# Side-chain replacements in a minibinder against a DinB family protein

The target was a DinB family protein from Actinomycetes: MDTDALRQAYEALLDAAATMAGQPTAPPPGEWDADEILAHLALVDAATLALGYAIAAGSLASYDNRVSQDCSTLRRTIDRAGGNAGLRDRIRRQGDALCTLAGHVLRPVELDTPVPTLLVSGDTVLVDQPVPMRDIVTGLATDHLPRHTAQLLALAA

The starting design was an 86-residue minibinder: MAFSPEELKEFEFLVRVIRLQLVFLRQEDESLYREFARRYRDVLRKMRRVSSPEEAERLLEEARKVLREARDEVREILRREEDSRW

This is the structural model for those sequences.
Amino acid sequence: MDTDALRQAYEALLDAAATMAGQPTAPPPGEWDADEILAHLALVDAATLALGYAIAAGSLASYDNRVSQDCSTLRRTIDRAGGNAGLRDRIRRQGDALCTLAGHVLRPVELDTPVPTLLVSGDTVLVDQPVPMRDIVTGLATDHLPRHTAQLLALAA
Amino acid sequence: MAFSPEELKEFEFLVRVIRLQLVFLRQEDESLYREFARRYRDVLRKMRRVSSPEEAERLLEEARKVLREARDEVREILRREEDSRW
């Protein structure tokens, strides 16, 4: 599939993350800080890559966004990466891999593979149905990355 | 020259954040985009004419206000929308 929009979304996110590095932030109460947003994105990238590898191998896979929202998992991810700079490096590497996987490795029929998908926001179920792999990747490019980029910039004090 | 090094660094940060917020606003709300784009351009125009520390301080506070108001509108847009969590 065409990955130009996905590459642009990663570049915009990484630019915003670098801009916010070391800056004072004012997260709304109960909201993630900058490192938690970046850790969430790194976990989503990893889960999406795992989907693509499973599809390429002919294995069954599902997507569940709850792990990428778990606070203790986010904090372990931040610590493992070494903060903002390490998180940016991980997101860049995983984003490049995802662009390669979706753009050059997965065949059109594989991109059309329905993936059982659970998306929750707090206590609200947003999606609980099969979603084609192609649409998961498109959703990252056109919705997920741009919205978290805006959320990250909105932490400015 | 009118800005201290610290003030200039803050101004550059503020302008960069506002510009990046305008990208999101252009997609989400044309009316808000036009308002904040106009104020952003006015801040940049005034920057070119700053000639005293007092003018630099006032312009820095103006840029902070633009950033915070745009930020608050972006926060409200994000609060209304539920699809931010793939």
């Amino acid at each position: 599939m065409d990955t130009d929009a996905l590459r642009q979304a990663y570049e915009a996110l990484l630019d915003a993350a670098a801009t916010m590095a070391g800056q004072p932030t004012a997260p709304p109460p109960g909201e993630w800080d900058a490192d938690e947003i970046l850790a969430h994105l790194a976990l989503v990238d990893a889960a999406t890559l795992a989907l693509g590898y499973a599809i390429a191998a002919g294995s069954l896979a599902s997507y569940d966004n709850r792990v990428s929202q778990d606070c203790s998992t986010l904090r372990r991810t931040i610590d493992r990466a070494g903060g903002n700079a390490g998180l940016r490096d991980r997101i860049r590497r995983q984003g490049d891999a995802l662009c390669t996987l979706a753009g050059h490795v997965l065949r059109p029929v594989e991109l059309d593979t329905p993936v059982p998908t659970l998306l929750v926001s707090g206590d609200t179920v947003l999606v609980d149905q099969p979603v084609p792999m192609r649409d998961i990747v498109t959703g990252l490019a056109t919705d997920h990355l741009p919205r978290h980029t805006a959320q990250l910039l909105a932490l400015a004090a | 020259m009118a800005f201290s090094p610290e003030e200039l660094k803050e101004f550059e940060f503020l302008v960069r954040v506002i510009r990046l917020q305008l990208v999101f606003l252009r997609q989400e709300d044309e009316s808000l985009y036009r308002e904040f784009a106009r104020r952003y351009r006015d801040v940049l125009r005034k920057m070119r004419r700053v000639s005293s520390p007092e003018e630099a301080e006032r312009l820095l506070e103006e840029a902070r206000k633009v950033l915070r108001e745009a930020r608050d509108e972006v926060r409200e847009i994000l609060r209304r929308e539920e699809d931010s969590r793939w």

The binder laid its first and third helices against two helical stretches of the target, one around Thr19 and the other running from Arg147 through Ala150, Leu153 and Ala154 toward the C-terminus. A target loop carrying Pro28 flanked this surface, and the binder's tail reached toward the strands bearing Ser121 and Leu126.

All structures and binding effects described here were computed, and none was measured. Each design was made from the best one so far, called the template.

## 1. Arg75Trp

Arg75, on the binder's third helix, lay against target Pro28 and hydrogen-bonded to the backbones of Ala26 and Ala154. With tryptophan there, predicted affinity rose sharply, and this design became the template.

Trp75 gave up the Ala26 bond but kept the one to Ala154, and it packed against target Pro28, Glu31, Gln151 and Ala154. Binder Val17 and Gln21 also gained contact with target Leu153, as did binder Val74 with Ala154. The indole probably suited this spot because it could span the gap between loop and helix while still donating a hydrogen bond.

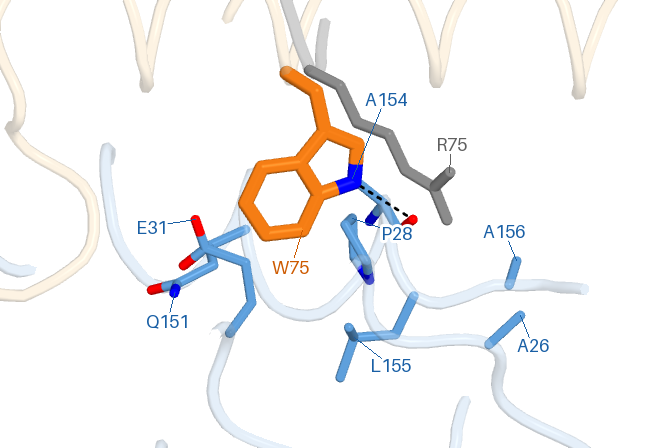
Arg75Trp, with the old side chain in gray, the new one in orange and target residues, including Pro28, Glu31, Gln151 and Ala154, in blue. Here and below, any dashes link polar atoms that lie close in one sampled model; a bond that most other predictions lack is treated as absent in the text.

## 2. Trp75Tyr

Tyrosine replaced the new tryptophan, which bridged target Pro28 and Glu31 on one side and Gln151 and Ala154 on the other. The design was predicted to bind much more weakly, so Trp75 stayed.

Tyr75 retained Pro28 and Ala154, including the backbone hydrogen bond, but lost Glu31 and Gln151, and binder Val74 came away from Ala154. An aromatic ring with a donor was apparently insufficient without the indole's breadth.

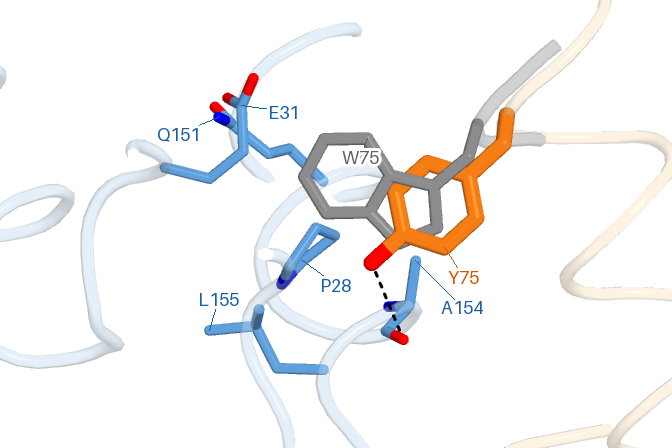
Trp75Tyr among target Pro28, Glu31, Gln151 and Ala154.

## 3. Arg71Lys

One turn earlier on the third helix, Arg71 rested on target Ala154 and hydrogen-bonded to the Ala156 backbone. Lysine left predicted affinity about the same, and the template kept arginine.

Lys71 reproduced both interactions. Elsewhere, binder Leu67 lost target Ala156, while the gains included a bond from binder Gln27 to the target Thr142 backbone. Either long, positively charged donor seemed able to serve here.

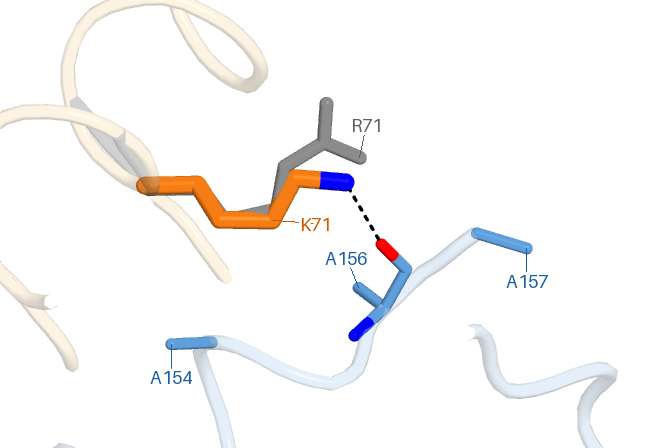
Arg71Lys beside target Ala154, Ala156 and Ala157.

## 4. Trp86Tyr

In the template, the binder's terminal Trp86 touched target Leu119, Ser121, Leu126, Asp143 and His144, with backbone hydrogen bonds to His40 and His144. Computed binding was essentially unchanged by tyrosine, which was not carried forward.

Tyr86 had no persistent contact with the target, although binder Leu78 gained a backbone hydrogen bond to target Arg147. That so much contact could vanish without cost suggested that the tip of the tail contributed little.

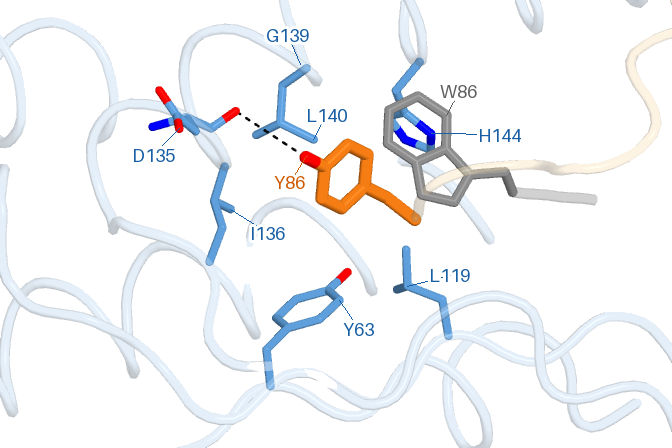
Trp86Tyr near target Leu119, Ile136, Leu140 and His144, with the old binder superposed on the new pose.

## 5. Arg85Met

The neighboring tail residue, Arg85, leaned on target Trp32 and made hydrogen bonds involving backbone atoms with Gly30 and Gln69. Methionine made no appreciable difference to predicted affinity, and the template stood.

Met85 touched target Ser121 instead, while binder Leu78 and Glu81 gained backbone hydrogen bonds to target Arg147. The tail appeared to have several arrangements of similar worth.

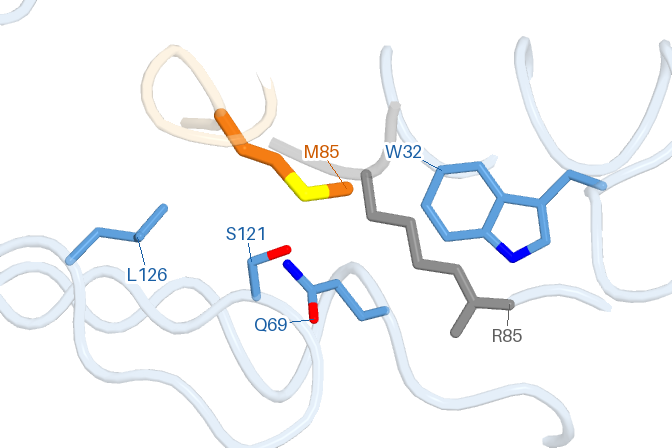
Arg85Met with target Trp32, Gln69, Ser121 and Leu126, the old binder overlaid on the new pose.

## 6. Arg71Tyr

Binder Arg71, with its contact to target Ala154 and its bond to the Ala156 backbone, was changed to tyrosine. By the model, this design was far less likely to bind, and it was set aside.

The binder could not be placed reliably, so there were no new contacts to read. Since lysine had been tolerated, a plausible explanation was that a rigid, neutral ring could not stand in for a flexible cation near the target's C-terminus.

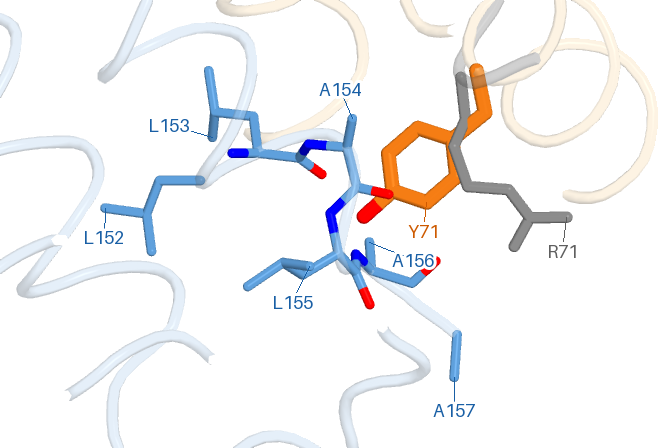
Arg71Tyr overlaid on the template's pose, beside target residues Leu152 through Ala157.

## 7. Phe24Lys

Phe24, on the binder's first helix, covered target Ala150. Predicted affinity fell steeply when it became lysine, and phenylalanine was retained.

Lys24 still reached Ala150, and the only contact lost was between binder Val74 and target Ala154, so the contacts explained little of the drop. The likely costs were a poorer nonpolar cover for the alanine and a positive charge brought near target Arg147.

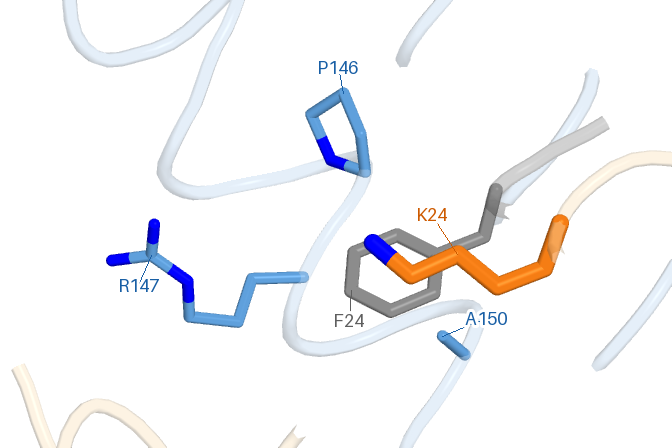
Phe24Lys facing target Pro146, Arg147 and Ala150.

## 8. Leu78Met

Leu78, toward the end of the binder's third helix, sat against target Arg147 and Gln151. The methionine design was predicted to bind about as tightly as the template and did not displace it.

Met78 held both contacts and added target Ala150. A flexible, nonpolar side chain of similar size seemed to do leucine's job, with no evident benefit from the extra reach.

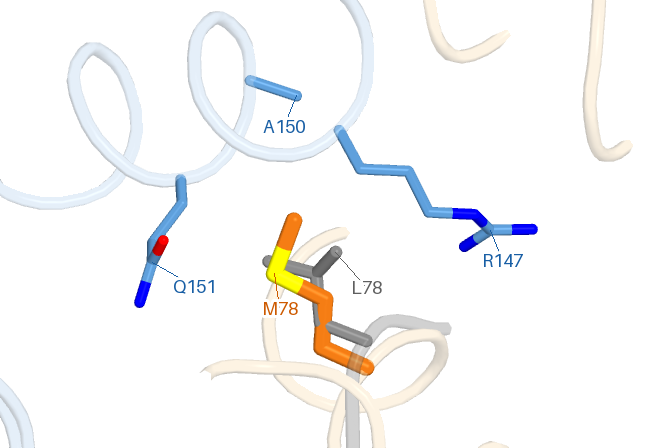
Leu78Met against target Arg147, Ala150 and Gln151.

## 9. Arg85Ser

Serine replaced binder Arg85, which contacted target Gly30, Trp32 and Gln69. Computed binding stayed roughly level, and the template was unchanged.

Ser85 made a backbone hydrogen bond with target Asn65, and binder Trp86 picked up target Ile136. With long, short, charged and nonpolar side chains faring alike, position 85 probably had little influence on the interface.

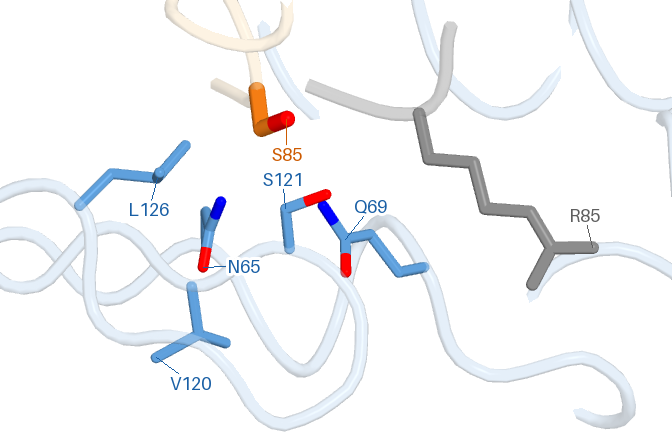
Arg85Ser near target Asn65, Gln69 and Ser121, with the old binder superposed on the new pose.

## 10. Val17Leu

Val17, on the binder's first helix, touched target Leu153. Lengthening it to leucine made the design much less likely to bind, by the model, so valine remained.

No dependable bound arrangement emerged, which left the cause uncertain. Both residues are hydrophobic, so shape was the natural suspect: leucine's extra carbon and different branching may have crowded a closely fitted spot.

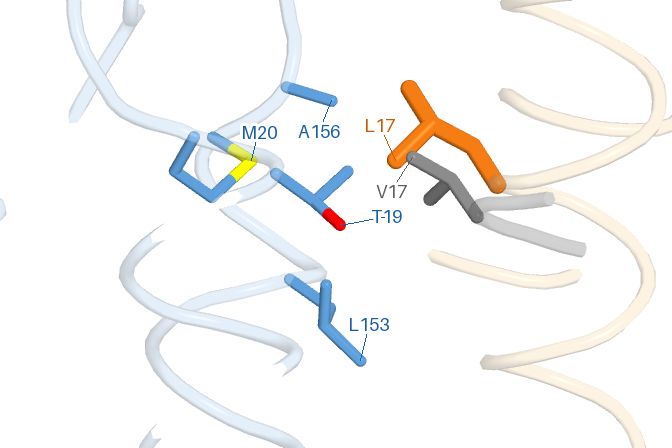
Val17Leu with target Thr19, Met20, Leu153 and Ala156.

## 11. Leu20Met

One turn along the same binder helix, Leu20 also touched target Leu153. Predicted affinity increased with methionine, and this design, which already carried Trp75, became the template.

Binder Met20 kept Leu153 and extended to target Asp15, Ala16 and Thr19. Its longer, unbranched chain probably helped by reaching both target helices where leucine had engaged only one.

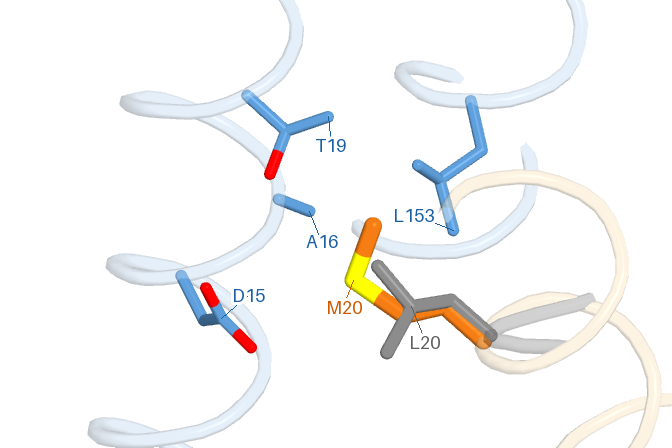
Leu20Met among target Asp15, Ala16, Thr19 and Leu153.

## 12. Arg71Lys

In the new template, binder Arg71 still met target Ala154 and the Ala156 backbone. Replacing it with lysine in this background produced no clear change in predicted affinity, and arginine stayed.

As before, Lys71 preserved both interactions while binder Leu67 lost target Ala156. The repeat supported the idea that charge and hydrogen bonding mattered more than the guanidinium group itself.

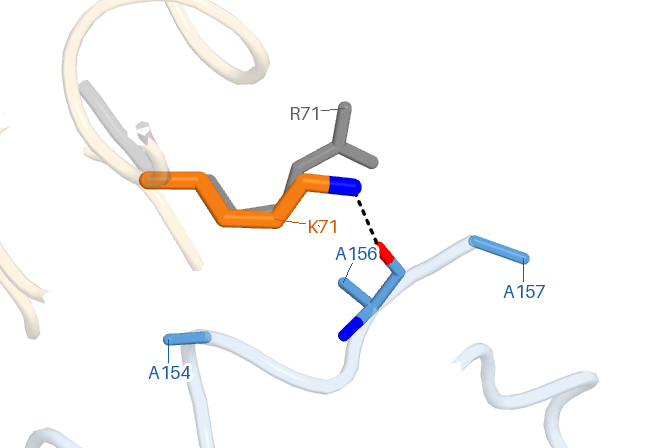
Arg71Lys alongside target Ala154, Ala156 and Ala157.

## 13. Trp75Leu

Leucine took the place of binder Trp75, which contacted target Pro28, Glu31 and Gln151 and both touched and hydrogen-bonded to Ala154. Computed binding went down, and the template kept tryptophan.

Leu75 reached only Ala154 and had no side-chain donor for its backbone. Binder Gln21 and Val74 also lost their packing against target Ala150 and Ala154, respectively. Hydrophobicity alone seemed a poor substitute for the indole's combination of shape and hydrogen bonding.

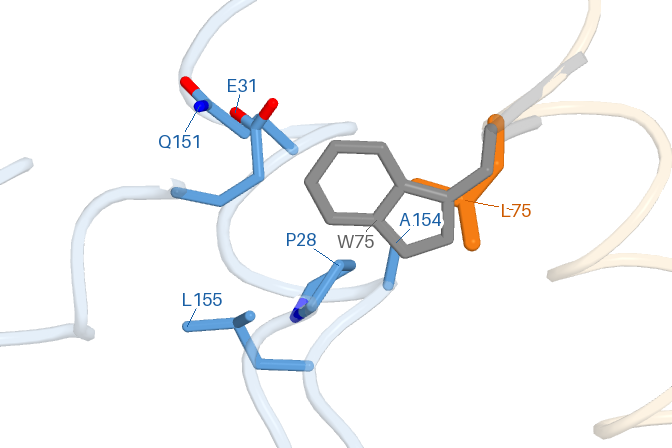
Trp75Leu with target Pro28, Glu31, Gln151 and Ala154.

## 14. Leu78Tyr

Binder Leu78, which in this template touched only target Gln151, was replaced by tyrosine. The result was a large decrease in predicted affinity, and the design was dropped.

Tyr78 itself gained contacts, reaching target Arg147 and hydrogen-bonding to Gln151. On the binder's first helix, however, Met20 lost target Thr19, and Gln21 lost both its packing and its hydrogen bond with Ala150. The bulky ring may have shifted the binder enough to loosen that helix.

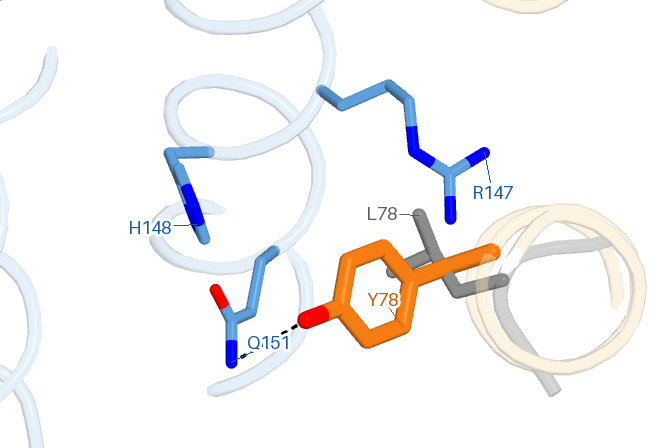
Leu78Tyr beside target Arg147, His148 and Gln151.

## 15. Gln21Leu

Binder Gln21 hydrogen-bonded to the backbone of target Ala150 and lay against Ala150 and Leu153. With leucine, predicted affinity held about steady, and the replacement was not adopted.

Leu21 kept only Leu153. In the tail, binder Glu82 met target Thr124, and binder Asp83 approached the like-charged target Asp143. The glutamine's hydrogen bond may have done little more than repay the cost of removing its amide from water.

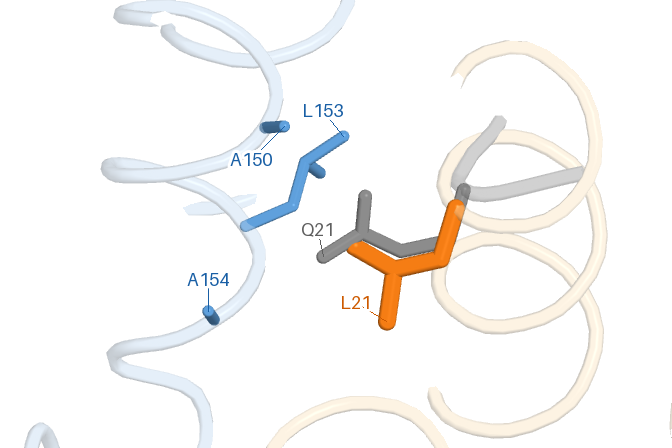
Gln21Leu facing target Ala150, Leu153 and Ala154.

## 16. Arg71Glu

Glutamate replaced binder Arg71, the residue lying over target Ala154 and bonding to the Ala156 backbone. The model made binding far less likely, and arginine was kept.

The prediction gave no trustworthy placement for the binder. Glutamate cannot donate the hydrogen bond that arginine and lysine made, and its charge would probably be unwelcome near the exposed carbonyls at the end of the target helix. Together with the tyrosine result, this pointed to a preference for a flexible cation.

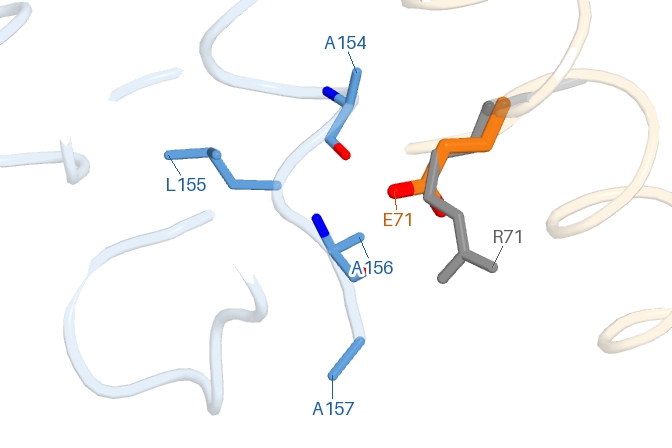
Arg71Glu superposed on the template's pose, near target Ala154, Leu155, Ala156 and Ala157.

## 17. Leu78Lys

Binder Leu78, in contact with target Gln151, was changed to lysine. This design was much less likely to bind, by the model, and the template stood.

The complex was too uncertain for its contacts to be interpreted. Lysine resembles the tolerated methionine in being long and unbranched, so its charge, placed close to target Arg147, was the more probable difficulty.

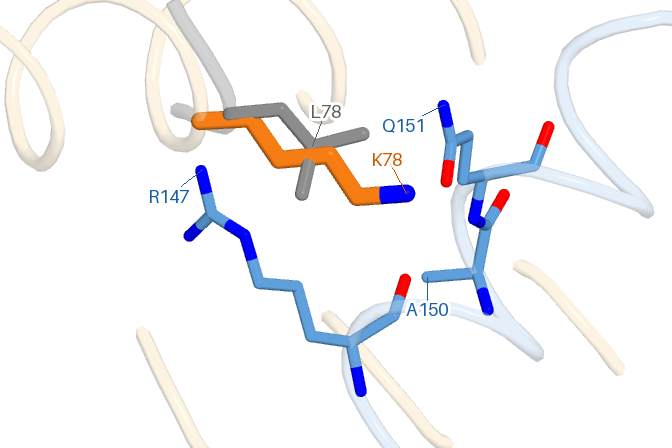
Leu78Lys overlaid on the template's pose, with target Arg147, Ala150 and Gln151.

## 18. Ala37Ser

Ala37, on the binder's second helix, made no lasting contact with the target. Serine left computed binding about where it was and was not carried forward.

Ser37 likewise stayed clear of the target, and so small a change away from the interface presumably disturbed little.

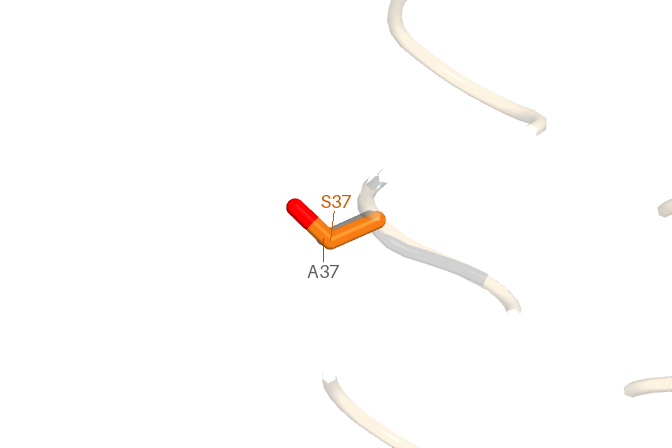
Ala37Ser, with no target residue near enough to be shown.

## The best design and what the target wants

The best design was Arg75Trp + Leu20Met, which was predicted to bind far more tightly than the start and had a confidently modelled interface.

Its sequence was: MAFSPEELKEFEFLVRVIRMQLVFLRQEDESLYREFARRYRDVLRKMRRVSSPEEAERLLEEARKVLREARDEVWEILRREEDSRW

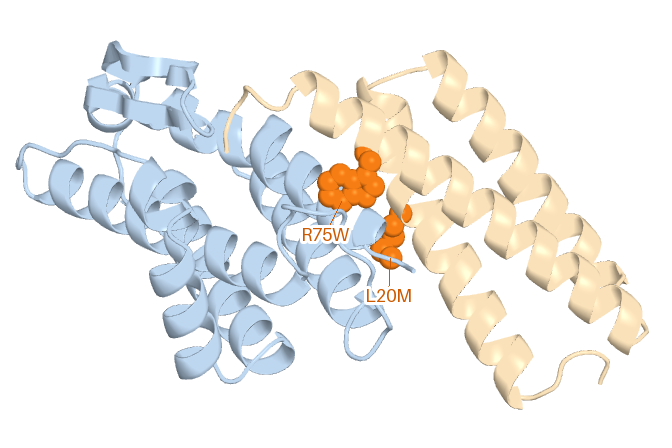
The whole final complex, with the target in pale blue, the binder in pale orange and the side chains from Arg75Trp + Leu20Met as orange spheres.

The predictions favored a binder whose first and third helices covered the target's Ala150, Leu153 and Ala154 and reached outward from that patch. Both gains appeared to come from bridging: tryptophan at binder position 75 linked the patch to the Pro28 loop while donating a hydrogen bond to the target backbone, and methionine at 20 linked it to the helix bearing Thr19.

Around these, the model preferred arginine or lysine at binder position 71, leucine or methionine at 78, compact valine at 17 and nonpolar phenylalanine at 24. Binder Phe13 and Arg16 contacted the Thr19 helix, and Glu81 formed a salt bridge with target Arg147, but their importance went untested. Positions 21, 37, 85 and 86 tolerated the replacements tried without any clear gain.

The predictions argued against lysine at binder positions 24 and 78, near target Arg147, against tyrosine or glutamate at 71, and against exchanging the indole at 75 for tyrosine or leucine. They also disfavored the added bulk of leucine at 17 and of tyrosine at 78, even though that tyrosine made new contacts of its own.